Mutations in a nanobody designed against a DUF507 family protein

The target was a DUF507 family protein from Actinomycetota, possibly represented here by a single domain.

Target sequence: MVDEIEEFVRRGKLWNKDDLNELIGRLEAEAEATDDPIPHQLSAPLRALLVRMRIGDVPNRLASDVEGIVYPRLWKVMEAARDGLPDAELRTRIEVFNRRLSRTFAQER

The site was a helical surface that included an aromatic and nonpolar patch (Val9, Tyr71, Pro72, Trp75), basic residues (Arg10, Arg61, Arg73, Lys76, Arg100, Arg103) and acidic ones (Asp65, Glu67, Glu79). The binder was a 112-residue nanobody.

Starting nanobody: EVQLVESGGGLVQAGGSLRLSCVASGIIDRSSLMAWYRQPPGNERDWVATIASSYTFYADSVKGRFTVSRDNAKNTLYLQMNSLEPEDTATYYCWDDDREIWGQGTLVTVSS

Co-folded model of the target and the binder:
């Protein structure tokens, strides 16, 4: 989880569907291999974003705001995992990520 | 309890520099995710820059020209803006992403 997130954020290729799908796949594989729900809790909002990208449901005007949520919030989750913080802290940071991302798209309703 | 107050805005010529400050009135966790947003006249608020612990993130439009930083001892977030362009004209807002609070804003006007 730590190395995968760091690599993804440093590449800065959020809008590349293959790169995002690879990150999601690695997180889901880790969750299954380790029987740990946390990587899957992170992959869920990322998969929701990927679906929106695939069906063209990300307005151009939101792109900067979405980047401003995804990159820093992924970094905060990676830091918690890297620093060995409790699972409760990881879950909280993932919940904040999901809420912020959902709010951005809710503005379109 | 916590309030964010921006300052340092003003009128500046294109190519000039400004440094914005955002002072928090309460105790802020040094690891808090804090950001700068801007709202150009007649437009929506756009993300500018974020600091997460010691790592920084920038919108493409300001990358290389703007630098976000934090002085935890002073509970202050900074935005150094160099090589300013007329398109940078906006009200700049400080945002604490963990507390979900906005500052009042400081106006930056870049004239050509």
């Amino acid at each position: 989880m730590v190395d995968e997130i760091e690599e993804f954020v440093r590449r800065g290729k959020l809008w590349n569907k293959d790169d995002l799908n690879e990150l999601i796949g690695r997180l889901e594989a880790e969750a299954e291999a380790t029987d740990d729900p946390i990587p899957h809790q992170l992959s869920a909002p990322l998969r929701a974003l990927l679906v929106r990208m695939r069906i063209g449901d990300v307005p151009n005007r939101l792109a900067s705001d979405v980047e401003g949520i995804v990159y820093p919030r992924l970094w905060k989750v990676m830091e918690a995992a890297r620093d060995g913080l409790p699972d409760a802290e990881l879950r909280t940071r993932i919940e904040v990520f999901n809420r912020r991302l959902s709010r951005t798209f809710a503005q379109e309703r | 309890e916590v309030q964010l107050v921006e300052s340092g805005g003003g009128l500046v010529q294109a190519g000039g520099s400004l440094r914005l400050s955002c002072v928090a009135s309460g105790i802020i966790d040094r690891s808090s995710l804090m950001a700068w947003y801007r709202q150009p006249p007649g437009n929506e608020r756009d993300w500018v820059a974020t600091i997460a612990s010691s790592y920084t993130f920038y919108a493409d439009s300001v990358k290389g020209r703007f630098t976000v930083s934090r002085d935890n001892a002073k509970n202050t977030l900074y935005l150094q803006m160099n090589s300013l362009e007329p398109e940078d004209t906006a009200t700049y807002y400080c945002w604490d992403d963990d507390r979900e609070i906005w500052g009042q804003g400081t106006l930056v006007t870049v004239s050509s």

Residues were numbered sequentially along each chain, not by an antibody scheme. All structures and effects on binding came from modeling, and none was tested experimentally. Each round mutated the best design so far, called the template. Below, target residues are labeled as such, and all others belong to the nanobody.

Round 1. On a first pass, Leu33Phe/Glu100Leu seemed to hurt predicted binding severely. Leu33 in CDR1 had packed against target Pro72 and Arg73, and Glu100 in CDR3 had formed salt bridges with target Arg99 and Arg103. The variant could not be placed reliably. Crowding by the ring or loss of the charge pairing could have been responsible.

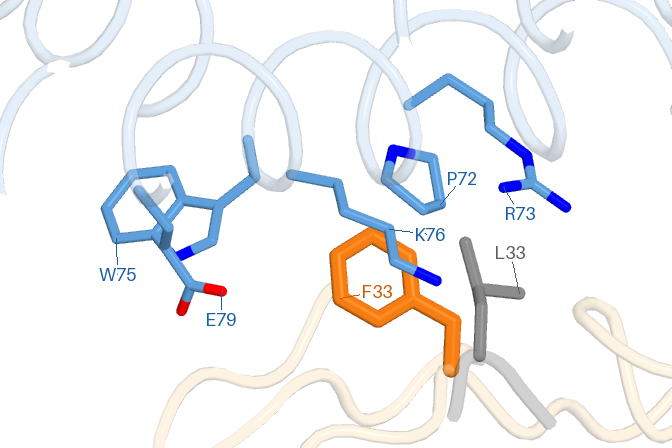
Leu33Phe near target Pro72, Arg73 and Lys76, with the old side chain gray, the new one orange and target residues blue, as in all close-ups. Dashes in these pictures mark polar contacts in a single prediction; the discussion ignores those that don't recur across predictions.

Round 2. Leu33Ile/Asp97Glu was judged worse for predicted binding. Ile33 kept the leucine's contacts and also reached target Lys76. In CDR3, Glu97 preserved the salt bridges of Asp97 to target Arg73 and Arg100 and added packing against the latter. These contacts did not explain the decline.

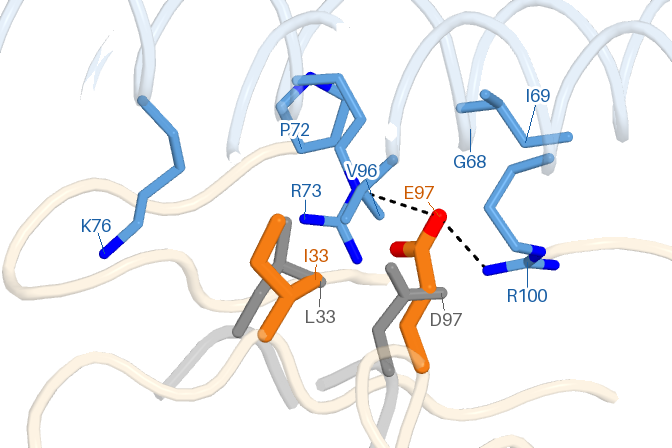
Asp97Glu and Leu33Ile with target Pro72, Arg73, Lys76 and Arg100.

Round 3. Asp97Ser gave a much worse binder in the model. The aspartate had paired with target Arg73 and Arg100, whereas serine left no trustworthy pose. As this was the only mutation, it suggested that a carboxylate between these arginines was a major anchor that a small hydroxyl could not replace.

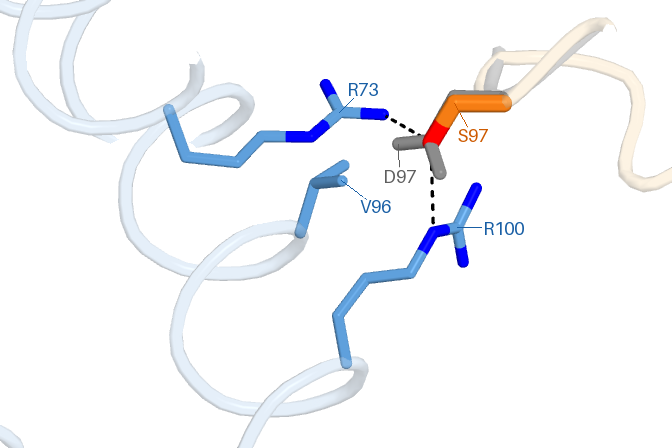
Asp97Ser with target Arg73, Val96 and Arg100.

Round 4. Under Ser53Glu/Asp97Thr, the modeled interface became weaker. Ser53 in CDR2 had hydrogen-bonded to target Glu79, but Glu53 found no stable partner, plausibly because the like charges repelled. Thr97 made a backbone hydrogen bond with target Arg100 in place of the salt bridges. Framework Trp47 also lost its backbone hydrogen bond to target Asp65.

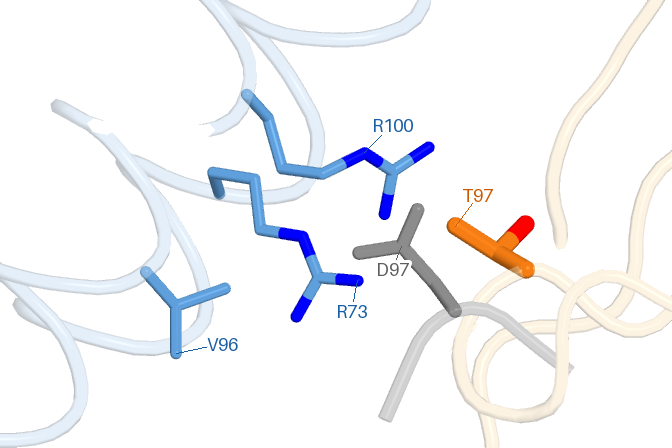
Asp97Thr with target Arg73, Val96 and Arg100.

Round 5. Predicted binding with Tyr55Phe/Asp97Leu worsened sharply, and the pose became uncertain. Tyr55 in CDR2 had packed against target Arg10 and Trp75 and hydrogen-bonded to that arginine. Phenylalanine lacked its hydroxyl, but removal of the charge at position 97 could alone have accounted for the result, given round 3.

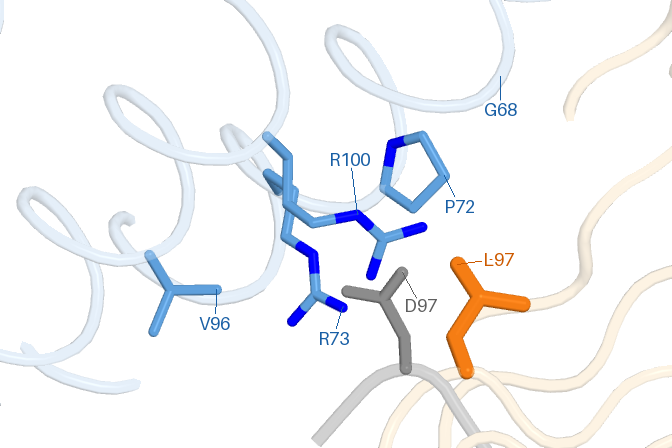
Asp97Leu with target Pro72, Arg73 and Arg100.

Round 6. Leu33Trp/Ser53His seemed to diminish predicted affinity greatly. Both mutations introduced rings, one where leucine had rested on target Pro72 and Arg73, the other where serine had bonded to target Glu79. No dependable complex emerged. Crowding was plausible at either position.

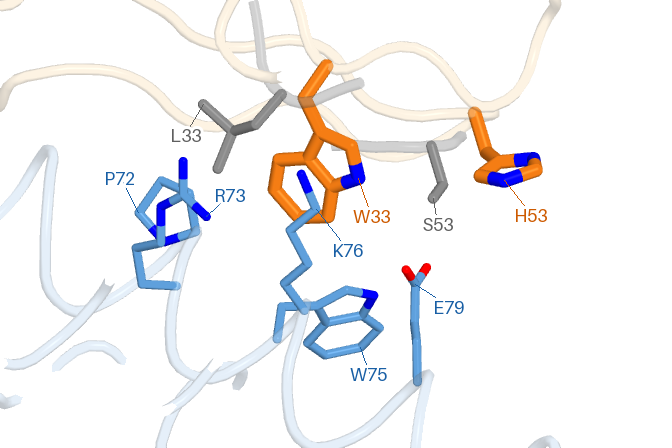
Leu33Trp and Ser53His with target Pro72, Arg73, Lys76 and Glu79.

Round 7. A first look at Ser53Phe suggested serious harm to predicted binding. Phenylalanine could not supply the serine's hydrogen bond to target Glu79, and the model settled on no clear pose. A large nonpolar ring probably fitted poorly beside the charged side chains of target Lys76 and Glu79.

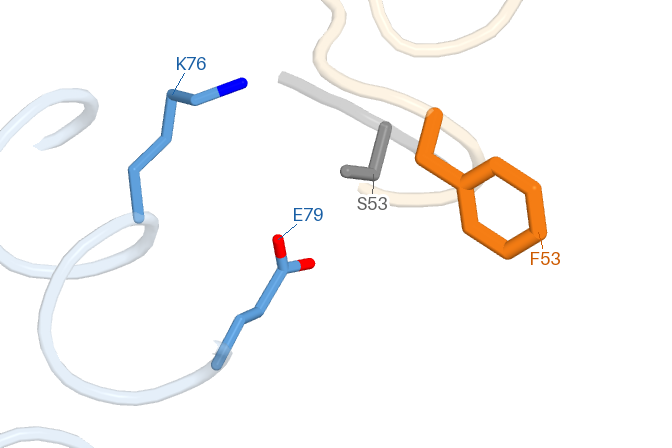
Ser53Phe with target Lys76 and Glu79.

Round 8. For Ser53Gly/Phe57Tyr, the predicted verdict was worse binding. Phe57 in CDR2 had packed against target Val9, Tyr71, Pro72 and Trp75. Tyrosine brought a hydroxyl to this largely nonpolar patch, while glycine removed the hydroxyl that had bonded to target Glu79. The pose was unreliable, and the two effects could not be separated.

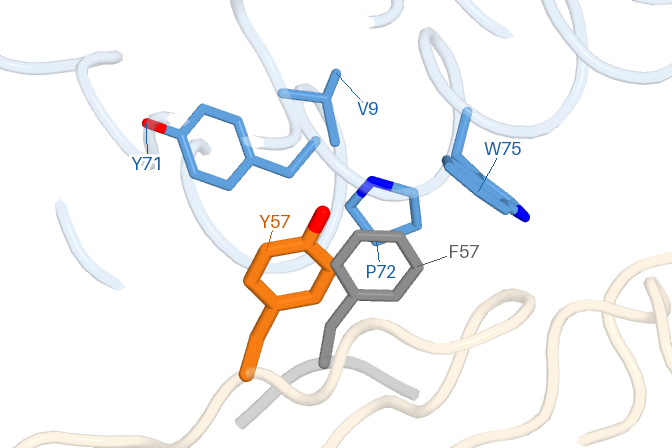
Phe57Tyr with target Val9, Tyr71, Pro72 and Trp75.

Round 9. Tyr55Arg/Asp97Asn produced a far poorer predicted binder, with no well-defined placement. Arginine put a positive charge where tyrosine had touched target Arg10. Asparagine kept roughly the shape of aspartate but lacked the charge that had paired with target Arg73 and Arg100. Both changes may have been electrostatically unfavorable.

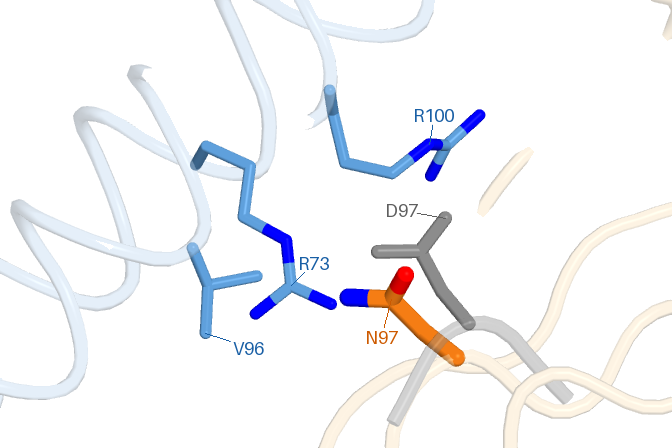
Asp97Asn with target Arg73, Val96 and Arg100, the variant overlaid on the template's pose.

Round 10. With Leu33Glu, the computed interface became much weaker. The leucine's packing on target Pro72 and Arg73 gave way to an unresolved pose. Although target Arg73 and Lys76 lay nearby, the position appeared to need a nonpolar group, perhaps because burying a carboxylate against proline was costly.

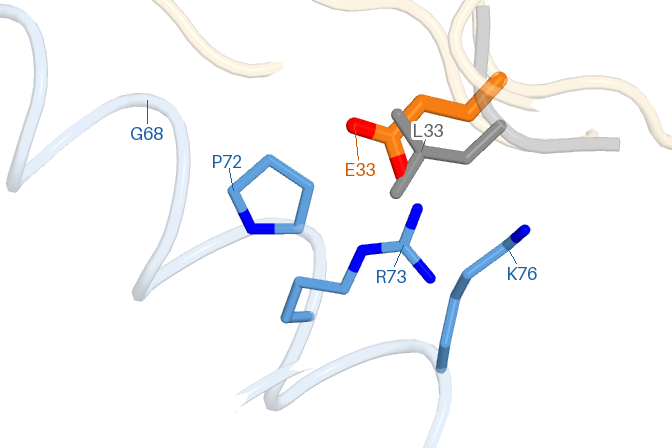
Leu33Glu with target Pro72, Arg73 and Lys76.

Round 11. Modeled binding with Thr50Tyr worsened. Thr50 in CDR2 had sat against target Pro72, and the tyrosine variant yielded no convincing complex. The space over the proline was probably too tight for an aromatic ring.

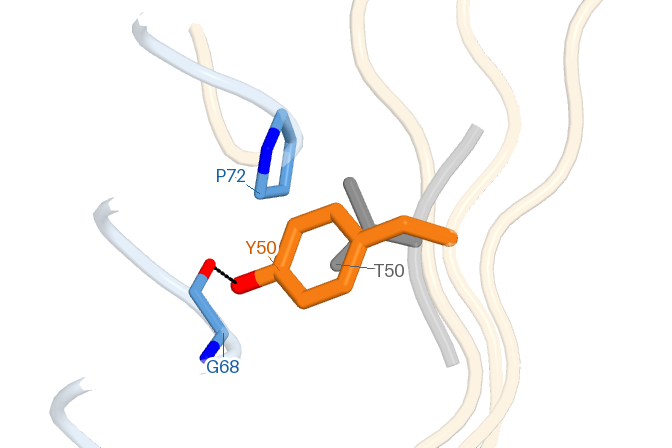
Thr50Tyr with target Gly68 and Pro72.

Round 12. Ser31Asp/Tyr55Ile seemed to enhance predicted affinity. In CDR1, Asp31 kept the backbone hydrogen bond that serine had made to target Lys76. Ile55 gave up the tyrosine's hydrogen bond and packing with target Arg10 but stayed against target Trp75. The arginine contact was thus apparently dispensable, although no new contact at either position explained the gain. This variant became the template.

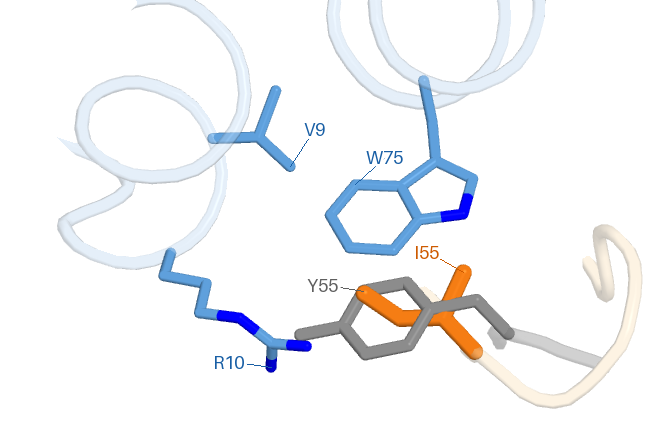
Tyr55Ile with target Val9, Arg10 and Trp75.

Round 13. At first sight, Thr50Val/Phe57Ile was heavily detrimental to predicted binding. In the template, Thr50 touched target Pro72, and Phe57 covered target Val9, Tyr71 and Pro72. Both replacements were nonpolar, yet the pose became uncertain. Loss of the flat ring was a plausible cause, but loss of the threonine hydroxyl could not be excluded.

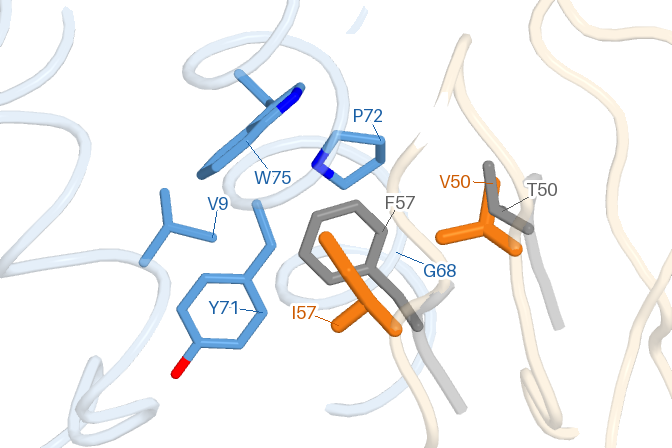
Phe57Ile and Thr50Val with target Val9, Tyr71, Pro72 and Trp75.

Round 14. Leu33Val/Glu100Gln was judged better for predicted binding. Val33 packed against target Arg73 and Lys76, whereas leucine had touched target Pro72 and Arg73. Gln100 only grazed target Arg100 and Arg103, giving up the glutamate's salt bridges to these and to target Arg99. Ala52 gained packing on target Pro72, as did framework Glu44 on target Arg61, while Asp97 lost packing on target Arg73 and a backbone hydrogen bond with target Arg100. The smaller valine may have let CDR2 settle closer, but neither mutation was tested alone. Both were carried into the new template.

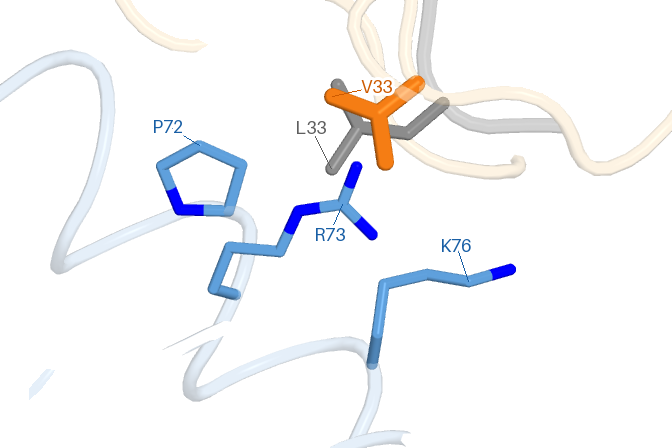
Leu33Val with target Pro72, Arg73 and Lys76.

Round 15. Ser53Gly/Phe57Lys made a much worse predicted binder. Gly53 lost the hydrogen bond to target Glu79 and hardly touched it. Lys57 packed against target Val9 and Tyr71 and hydrogen-bonded to the valine's backbone, but lost the ring's contact with target Pro72. Trp47 again lost its backbone hydrogen bond to target Asp65. New packing by Val33 on target Pro72 and Ile55 on target Val9 evidently did not compensate.

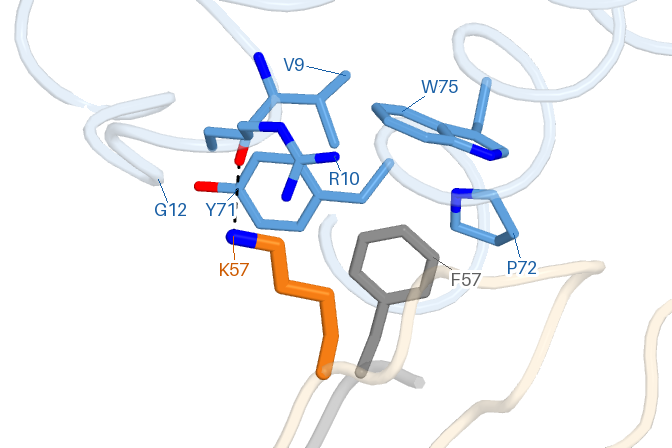
Phe57Lys with target Val9, Tyr71, Pro72 and Trp75.

Round 16. Under Asp31Ser, the modeled interface became neither appreciably stronger nor weaker. The bond to target Lys76 persisted, as expected for a backbone interaction, although Glu44 no longer packed on target Arg61. This reversion suggested that the gain in round 12 had come mainly from Tyr55Ile. The template kept Asp31.

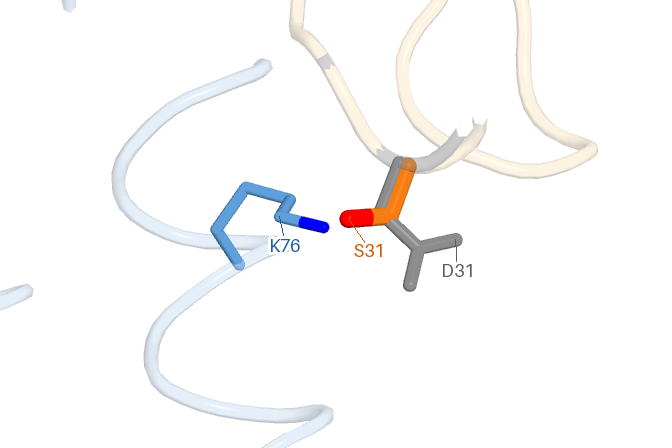
Asp31Ser with target Lys76.

Round 17. Predicted binding with Ser53Ile/Asp98Lys deteriorated greatly, and no credible pose remained. Isoleucine could not reproduce the serine's hydrogen bond to target Glu79. In CDR3, lysine reversed the charge of Asp98, which had formed a salt bridge with target Arg73, and probably introduced repulsion.

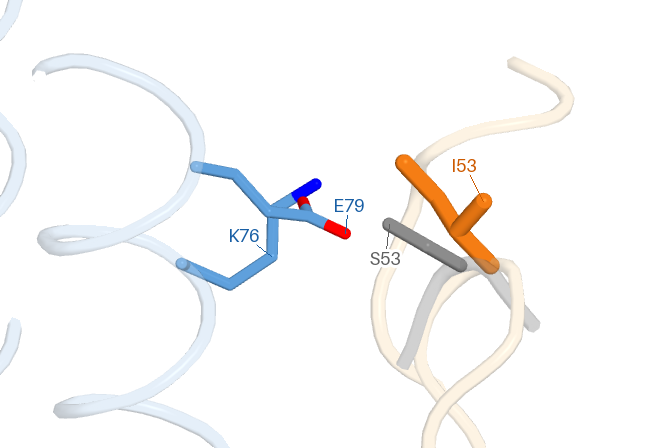
Ser53Ile with target Lys76 and Glu79, the variant overlaid on the template's pose.

Round 18. Ile55Met seemed to raise predicted affinity. Methionine packed against target Trp75, as isoleucine had, and Ala52 gained contact with target Lys76. The flexible, unbranched side chain may have fitted the indole better and eased the seating of CDR2. Met55 was retained in the template.

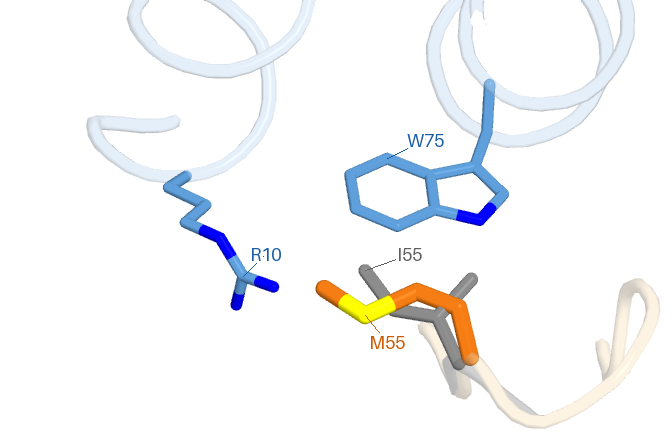
Ile55Met with target Arg10 and Trp75.

Round 19. On inspection, Phe57Glu/Asp98Glu seemed to damage predicted binding badly. Phe57 had packed against target Val9, Tyr71, Pro72 and Trp75, and Asp98 had paired with target Arg73. The variant could not be positioned with confidence. A charge on the nonpolar patch was the likelier cause, since Glu98 only lengthened an existing acid.

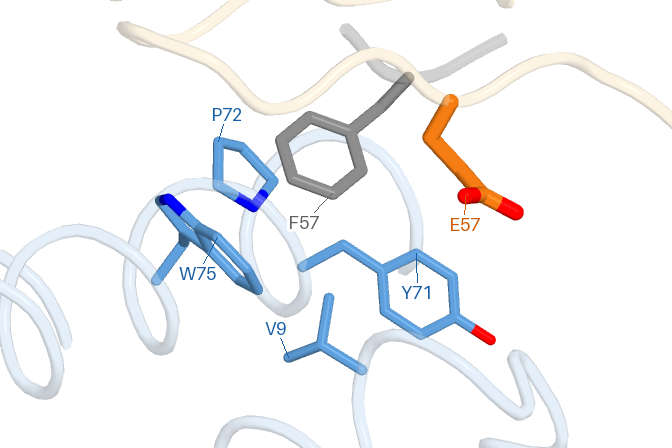
Phe57Glu with target Val9, Tyr71, Pro72 and Trp75.

The best design overall was that of round 18, carrying Ser31Asp/Leu33Val/Tyr55Met/Glu100Gln. It was predicted to bind far better than the starting nanobody, and its interface was modeled with confidence.

Final nanobody: EVQLVESGGGLVQAGGSLRLSCVASGIIDRDSVMAWYRQPPGNERDWVATIASSMTFYADSVKGRFTVSRDNAKNTLYLQMNSLEPEDTATYYCWDDDRQIWGQGTLVTVSS

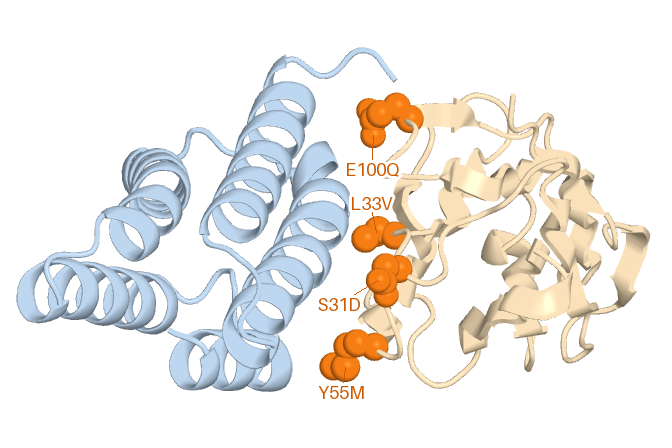
The final complex, with the target pale blue, the nanobody pale orange and side chains that differ from the start shown as orange spheres.

Taken together, the predictions favored a nonpolar center bordered by specific polar contacts. Phe57 covered target Val9, Tyr71, Pro72 and Trp75, and every variant replacing it fared worse, though always with a second mutation. At position 55, methionine against target Trp75 was preferred to isoleucine, and apparently to tyrosine. Compact residues suited the surface around target Pro72, Arg73 and Lys76, namely Val33, Thr50 and Ala52. Framework Trp47, never mutated, packed against target Ser64, Glu67 and Gly68.

Among polar positions, the models favored Asp97 bridging target Arg73 and Arg100, Asp98 paired with target Arg73, and a small hydroxyl, Ser53, bonding to target Glu79 and, in the final design, target Lys76. Position 31 bonded through its backbone and accepted serine or aspartate. Position 100 did not appear to need a charge, as glutamine ultimately packed on target Arg100 and hydrogen-bonded to target Arg103. Single mutations argued against removing the charge at 97, placing an acid at 33, or adding an aromatic ring at 50 or 53. Paired mutations argued, less certainly, against rings at 33, charges at 57 and a positive charge at 98.